Scientist: The target is the energy transducer TonB from Empedobacter: MKRLILISGIFLSQFLFAQKIYTKNQVDKEPTFSACNNRIDEQCFSKKLISELTKKLSDFLVTLPKGVYKSTINFTINEDGKFTNYKYSGNKKLGEESVNALKIIMLKQEKNKVKVIPANIKGKAVKMSYSLPVNIKIDA

The starting binder is an antibody Fv: VH: EVQLVESGGGLVQPGKSLKLSCEASGFTFSEYLMHWVRQAPGRGLESVAYINYDGSKIKYADAVKGRFTVSRDNAKNLLFLQMNILKSEDTAMYYCAREYGRPLYWGQGTMVTVSS VL: DIQMTQSPSSLPASLGDRVTINCQASQDTDYRINWYQQKPGKAPKLLIYYGIELADGVPSRFSGSGSGRDSSFTISSLESEDIGSYYCQQQDVLKITFGPGTKLEIK

The two are predicted to dock like this:
């Protein structure tokens, strides 16, 4: 009887600790690329991510008629720096292409010296949610 | 269920014309890029034509430029391939294909045979 | 133009074998490689997209891998229903290119 109660308590504690996902306001350091390590510019991560995304989207953008296309991409940056739990809102095609492009960026990170350093709290890596707006205007 | 059904194939003499159709159902046709892909007997796959969502952007294989015309009718969910000045090397199974997140979803094909 | 090669062009294999088909592109594909199966007399069917993603309803014995200019497709344990031709495809929207195909035959 008493030993069964102890086992249940241990299992509950382990499950609770495994599922926390933080926001940027809850972490001590936000995620960044390893190549940004020597930069003071706190926009280095977002600028490089946008630059890589724009490269991957270029062929897709050629297909679009004139117009304004907006999507927001949401994902989790895990303790190992990998992106997971991709979701999008807004334009379906832009959202789908942007998610696929981000997946490709992550597949190439180790080979292109584009490694993601995860968010941390007091030096300990944590999961963090990230929101990326993607706004495209096609003039021709 | 997503469906693409090609029609209009057949036996035709060199120099003549033929128009292929592809009827789409089970998805919002106007939101997808469309392709024609052909396969000569015993040969591999060859892209023939591409058309974007509203027909404002079109590309052809070099072998068919000036002879083939791709078009679409989004109100009727139809893709067309007008084939003029047919040659024996145009003999192939012609597939309609929808581009979904870059991979292609294929119809069953319609056979075109160009022979004297 | 992007050029694609596949090896081998013909692949005789026994049931239960692990088989691998290789695809090489003249330029970096950026993991935008799709794999299609074409059974005799049928239209091509998508198996793998973006180099590694398994299409819906495709058995888990199929997998893809590779990066840059080199991609591979693997069947972990060959079954009789796997007879057919296999094509890799590099998909640039303006320049769709297929590999020449690999004919997989059960001995």
């Amino acid at each position: 009887m008493k030993r069964l109660i102890l086992i249940s308590g241990i299992f509950l504690s382990q499950f609770l600790f495994a599922q926390k996902i933080y926001t940027k306001n809850q972490v001590d350091k936000e995620p960044t690329f390893s190549a940004c390590n020597n930069r003071i510019d706190e926009q280095c991560f977002s600028k490089k991510l946008i630059s890589e995304l724009t490269k991957k989207l270029s062929d897709f953008l050629v297909t679009l008629p004139k117009g304004v296309y907006k999507s927001t991409i949401n994902f989790t940056i895990n303790e190992d720096g990998k992106f997971t739990n991709y979701k999008y809102s807004g334009n379906k095609k832009l959202g789908e292409e942007s998610v696929n492009a981000l997946k490709i960026i992550m597949l190439k990170q180790e080979k292109n010296k584009v490694k993601v350093i995860p968010a941390n709290i007091k030096g300990k890596a944590v999961k963090m949610s990230y929101s990326l707006p993607v706004n495209i205007k096609i003039d021709a | 269920e997503v469906q693409l059904v090609e029609s209009g194939g057949g036996l035709v003499q060199p120099g003549k014309s033929l128009k292929l159709s592809c009827e789409a159902s089970g998805f919002t046709f106007s939101e997808y890029l469309m392709h024609w892909v052909r396969q000569a007997p015993g040969r591999g796959l060859e892209s023939v034509a591409y058309i974007n969502y509203d027909g404002s952007k079109i590309k052809y294989a070099d072998a068919v430029k000036g002879r083939f015309t791709v078009s679409r009718d989004n109100a009727k969910n139809l893709l067309f391939l007008q084939m003029n000045i047919l040659k024996s090397e145009d003999t192939a199974m012609y597939y309609c294909a929808r581009e979904y997140g870059r991979p292609l979803y294929w119809g069953q094909g319609t056979m075109v045979t160009v022979s004297s | 133009d992007i050029q694609m090669t596949q090896s081998p062009s013909s692949l005789p294999a026994s049931l239960g074998d692990r088989v691998t088909i290789n695809c090489q592109a003249s330029q970096d594909t950026d993991y935008r490689i799709n794999w299609y199966q074409q059974k005799p007399g049928k239209a091509p069917k998508l198996l793998i997209y973006y180099g590694i993603e398994l299409a819906d309803g495709v058995p888990s014995r199929f997998s893809g891998s590779g990066s840059g200019r080199d991609s591979s497709f693997t069947i972990s344990s060959l079954e009789s229903e796997d007879i057919g031709s296999y094509y890799c495809q590099q998909q640039d929207v303006l320049k769709i290119t297929f590999g020449p195909g690999t004919k997989l035959e059960i001995k």

Where does it sit?

Colleague: On a mostly helical site. The structures are computed, and every effect comes from comparing predicted interfaces, not from measurement. HC and LC mark the binder's heavy and light chains, and each chain is numbered sequentially.

HC L33, N52, Y53, D54 and K57 gather around target V62 to P65, where a helix becomes a loop, while HC R102 pairs with target E97. LC Y31, Y50 and I52 cover target I104 and L107, and LC D30 forms salt bridges with target K56 and K108.

Scientist: With that as the template, what does HC L33->V + N52->Y + Y53->H do?

Colleague: It ranks lower. The original residues hold target T63 to P65 through packing and a backbone hydrogen bond. The variant has no reliable placement, so its contacts cannot explain the drop.

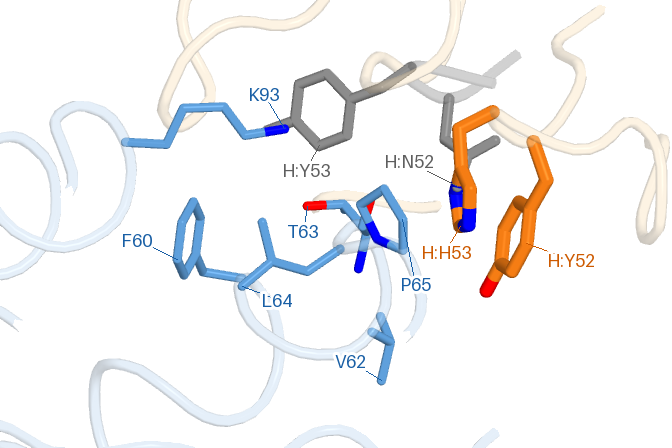
HC Y53->H and N52->Y near target T63, L64 and P65, with old side chains gray, new ones orange and target residues blue. Here and below, any dashes link polar atoms that lie close in one sampled model; the discussion ignores those that don't recur across predictions.

Scientist: And HC K57->R + G101->L?

Colleague: That ranks far higher and becomes the template. HC R57 keeps the hydrogen bond to target L64's backbone and reaches A140's instead of V62's. In CDR-H3, leucine rests against target E96 and E97, where glycine only grazed the surface, and HC R102 gains a salt bridge with target D59. Filling that space plausibly helps, but neither edit is isolated.

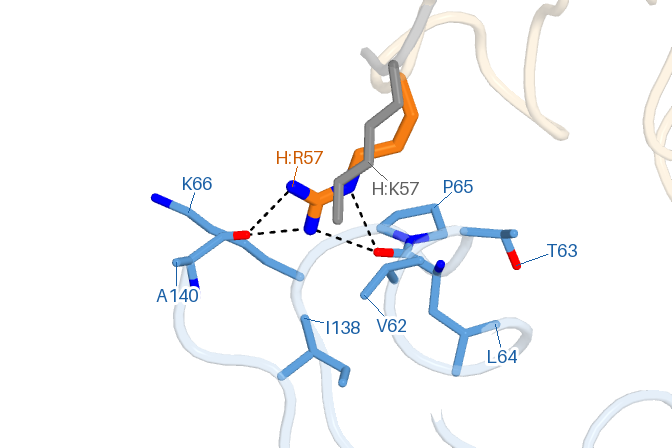
HC K57->R near target V62, T63, L64 and A140.

Scientist: What about HC Y53->H alone?

Colleague: It is predicted to be strongly deleterious. Here the tyrosine lies against target T63 and K93, and with histidine the binding arrangement becomes uncertain. This template may depend on the larger ring.

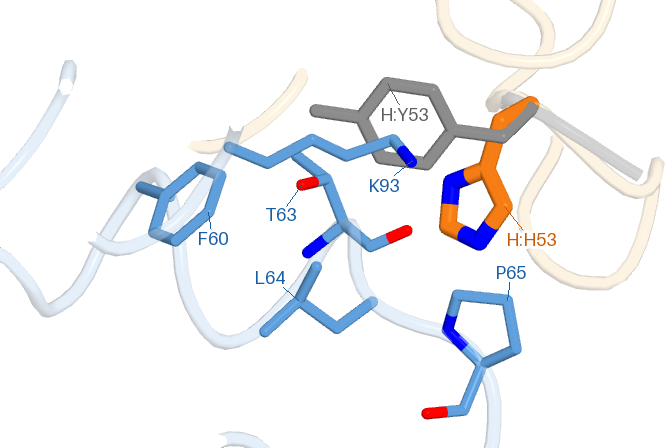
HC Y53->H, laid onto the template's pose, near target T63 and K93.

Scientist: How does LC E53->F fare?

Colleague: A weaker binder is expected. The glutamate has no consistent partner, and phenylalanine reaches target K103. Despite other added contacts, the salt bridges from HC E31 to target K92 and HC R102 to target D59 disappear, which may outweigh the gains.

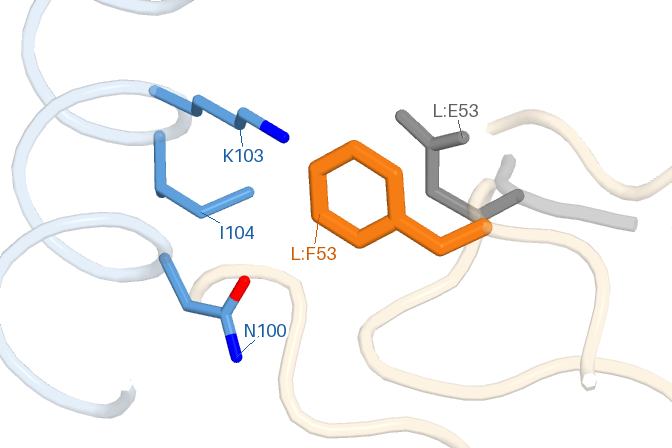
LC E53->F near target N100, K103 and I104.

Scientist: And HC L33->K + HC Y100->F + LC I52->L?

Colleague: It ranks far lower, with no dependable pose. In the template, these positions touch target T63, E96 (faintly) and L107, respectively. Putting a charge where leucine packs could be costly, but the edits cannot be separated.

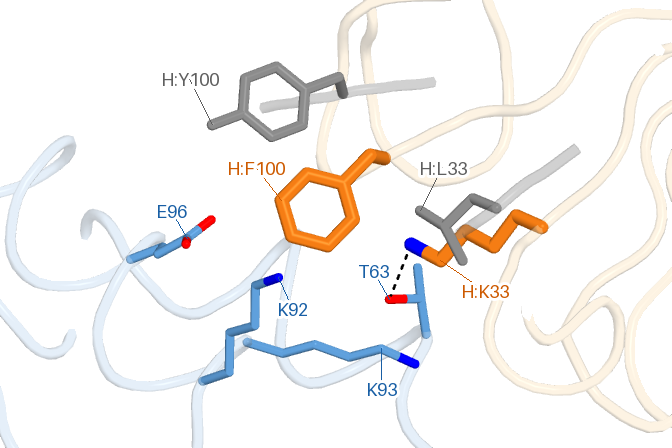
HC Y100->F and L33->K near target T63, K93 and E96.

Scientist: What happens with HC L33->T + Y50->F + R102->Y?

Colleague: The prediction is strongly deleterious. HC L33 and, marginally, Y50 meet target T63, while HC R102 bridges target D59 and E97. The new geometry is unresolved, but neutral tyrosine cannot replace those salt bridges.

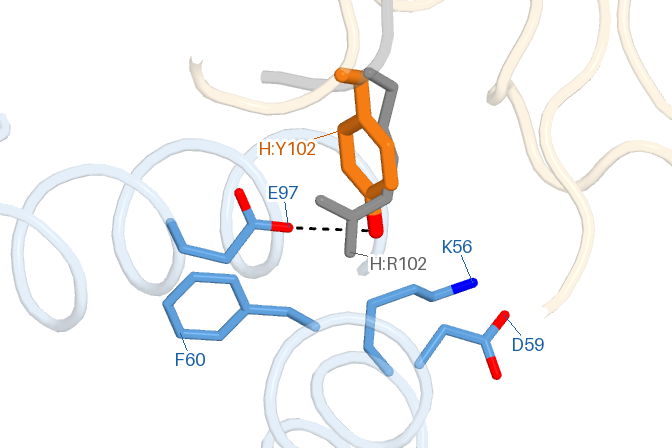
HC R102->Y near target D59 and E97.

Scientist: And HC L33->T + R57->M + R102->N?

Colleague: A much weaker binder is expected, and no pose is trustworthy. Methionine's side chain cannot donate arginine's hydrogen bonds to the target backbone, and asparagine lacks the charge to pair with target D59 and E97. Either loss, or that of the leucine, could matter.

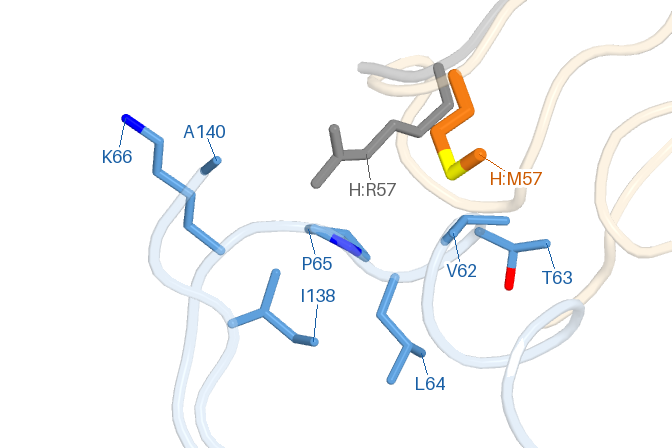
HC R57->M, laid onto the template's pose, near target T63, L64 and A140.

Scientist: What about HC Y32->D + LC K95->L?

Colleague: It ranks far lower. Neither original residue steadily touches the target, and the variant cannot be placed confidently, so the contacts leave this unexplained.

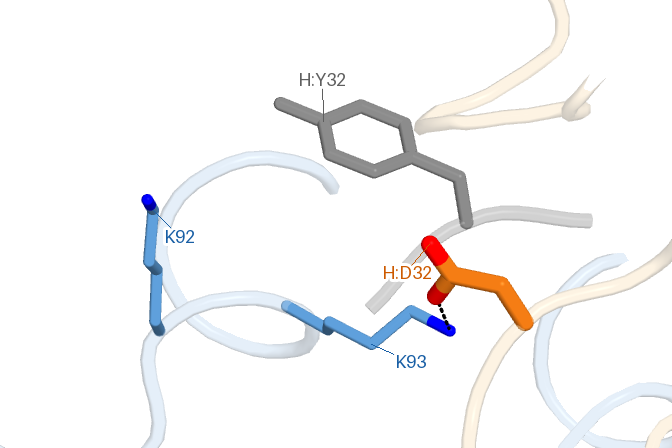
HC Y32->D near target K92 and K93.

Scientist: And HC Y32->D + N52->F + P103->R?

Colleague: That is predicted to be beneficial, and all three edits enter the template. The pose shifts, and two previously unengaged positions form salt bridges: HC D32 with target K93, and HC R103 with target E96. HC F52 trades a hydrogen bond to target T63's backbone for packing against V62, while HC E31 leaves target K92 for K93's backbone. The aspartate also appears in the previous variant, so its value may depend on its companions.

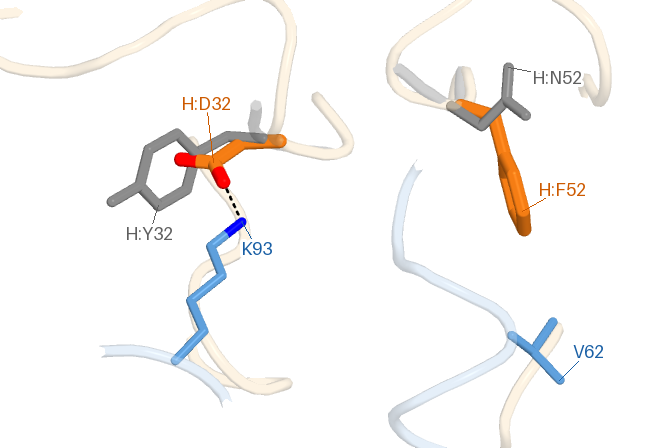
HC N52->F and Y32->D near target V62 and K93, with the old binder laid onto the new pose.

Scientist: How does HC Y53->R + LC Y49->S compare?

Colleague: It ranks far lower. HC Y53 now lies along target T63 to P65 and hydrogen bonds to L64's backbone. Arginine keeps some of that contact but approaches target K93, suggesting repulsion. The LC edit removes a faint touch on target N100, and HC R103 loses its salt bridge.

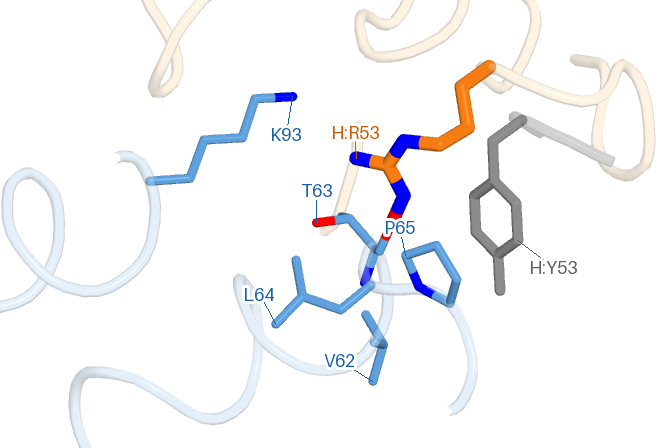
HC Y53->R near target T63, L64, P65 and K93.

Scientist: And HC Y53->H + LC I52->V + LC V93->T?

Colleague: It is predicted to be neutral, so the template stays. Histidine retains only target P65, the edited LC residues just brush target I104 and D59, and HC R103's bridge goes. LC Y31 gains contact with target L107, perhaps compensating. Histidine's earlier cost therefore seems to depend on context.

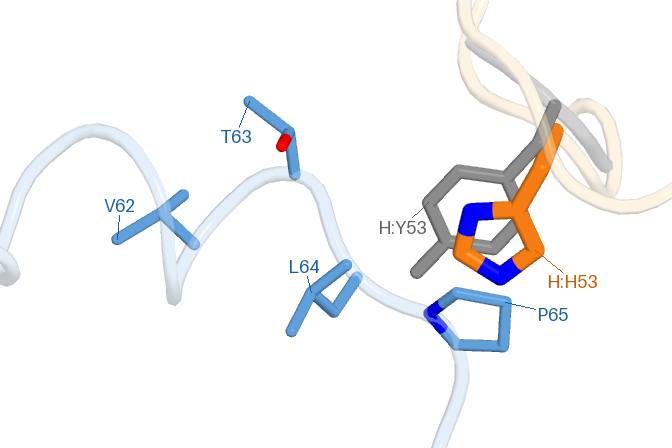
HC Y53->H near target T63, L64 and P65.

Scientist: What does HC Y100->E + LC V93->K do?

Colleague: This variant ranks lower. HC Y100 packs against target K93 and E96 and hydrogen bonds to E96, whereas glutamate merely grazes target K92. The new lysine hardly reaches target D59, so opposite charges do not guarantee a salt bridge. Lost packing is a plausible cause.

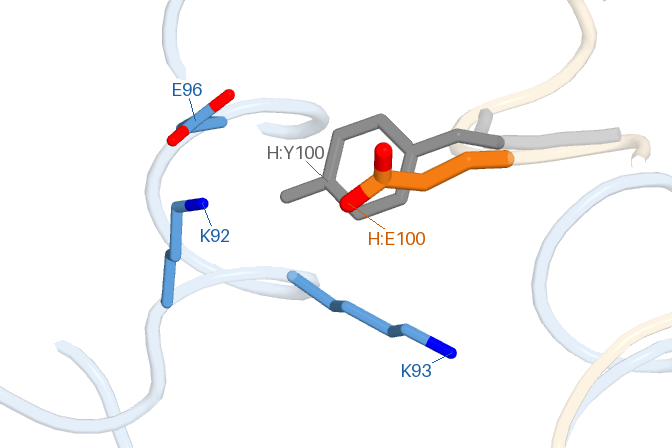
HC Y100->E near target K92, K93 and E96.

Scientist: And HC L33->Y + HC L101->Y + LC Y50->E?

Colleague: Much weaker binding is predicted, without a settled pose. HC L33 sits against target T63, and HC L101 against target F60, K93 and E96, where tyrosines might be too bulky. LC Y50 covers target N100 and I104 and hydrogen bonds to E97, which glutamate might repel.

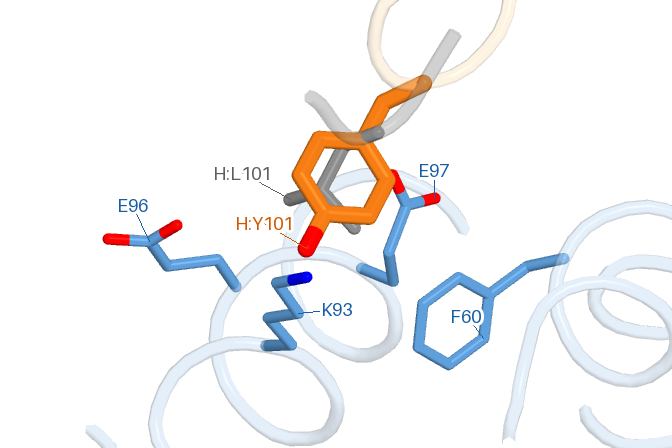
HC L101->Y near target F60, K93 and E96.

Scientist: What about HC L33->M + LC D30->G + LC Y31->H?

Colleague: That is predicted to be deleterious. Methionine still meets target T63, and histidine still meets target I104. Glycine makes a backbone hydrogen bond with target K56 but gives up salt bridges to K56 and K108, the likeliest cost.

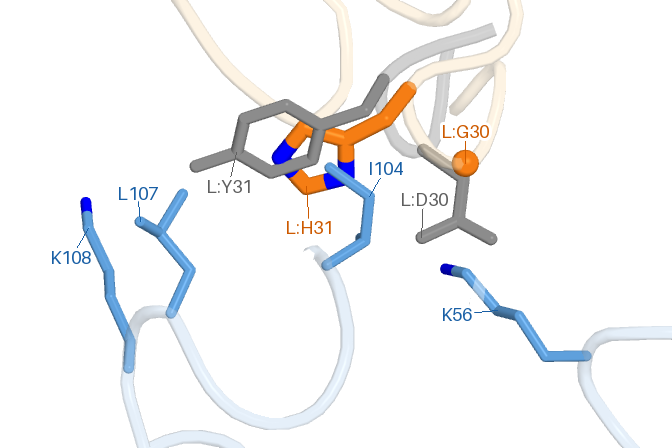
LC Y31->H and D30->G near target K56, I104 and K108.

Scientist: And LC E53->F on the present template?

Colleague: It ranks higher and is carried forward. A salt bridge with target K103 gives way to ring packing across target N100, K103 and I104. LC Y31 also reaches target L107, although HC R103 loses its bridge. On the earlier template the ring met only K103, so broader coverage may explain the reversal.

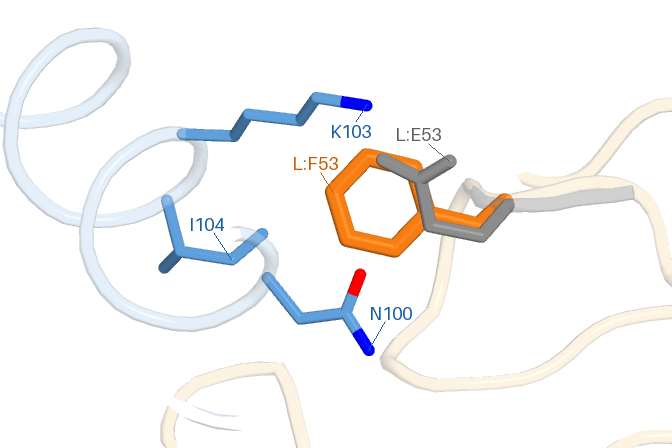
LC E53->F beside target N100, K103 and I104.

Scientist: Which design is best overall?

Colleague: The one with HC Y32->D + N52->F + K57->R + G101->L + P103->R and LC E53->F. It ranks far above the start, with a confidently predicted interface: VH: EVQLVESGGGLVQPGKSLKLSCEASGFTFSEDLMHWVRQAPGRGLESVAYIFYDGSRIKYADAVKGRFTVSRDNAKNLLFLQMNILKSEDTAMYYCAREYLRRLYWGQGTMVTVSS VL: DIQMTQSPSSLPASLGDRVTINCQASQDTDYRINWYQQKPGKAPKLLIYYGIFLADGVPSRFSGSGSGRDSSFTISSLESEDIGSYYCQQQDVLKITFGPGTKLEIK

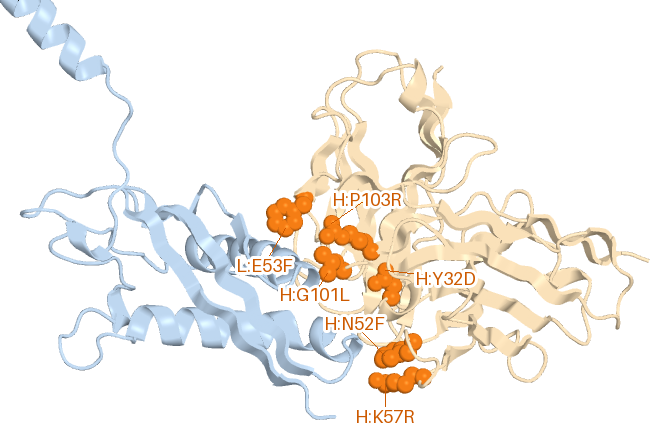
The whole final complex, with the target pale blue, the binder pale orange and side chains that differ from the start as orange spheres.

Scientist: What does this target want from a binder?

Colleague: The predictions favor aromatic or nonpolar cover on three patches. HC L33 and Y53 take target T63 to P65, and HC Y100 and L101 take target F60, K93 and E96. LC Y31, Y50, I52 and F53 surround target I104. Acidic side chains suit the target's lysines, with HC D32 at K93 and LC D30 at K56 and K108, while basic LC R32 pairs with target D59.

The predictions argue against positive charge at HC 53, glutamate in place of the packing tyrosines, and removing LC D30's charge. Variants replacing HC L33 or R102 also rank lower, though all these warnings come from combined edits. Phenylalanine at LC 53 is favored only in the template where its ring spans target N100, K103 and I104.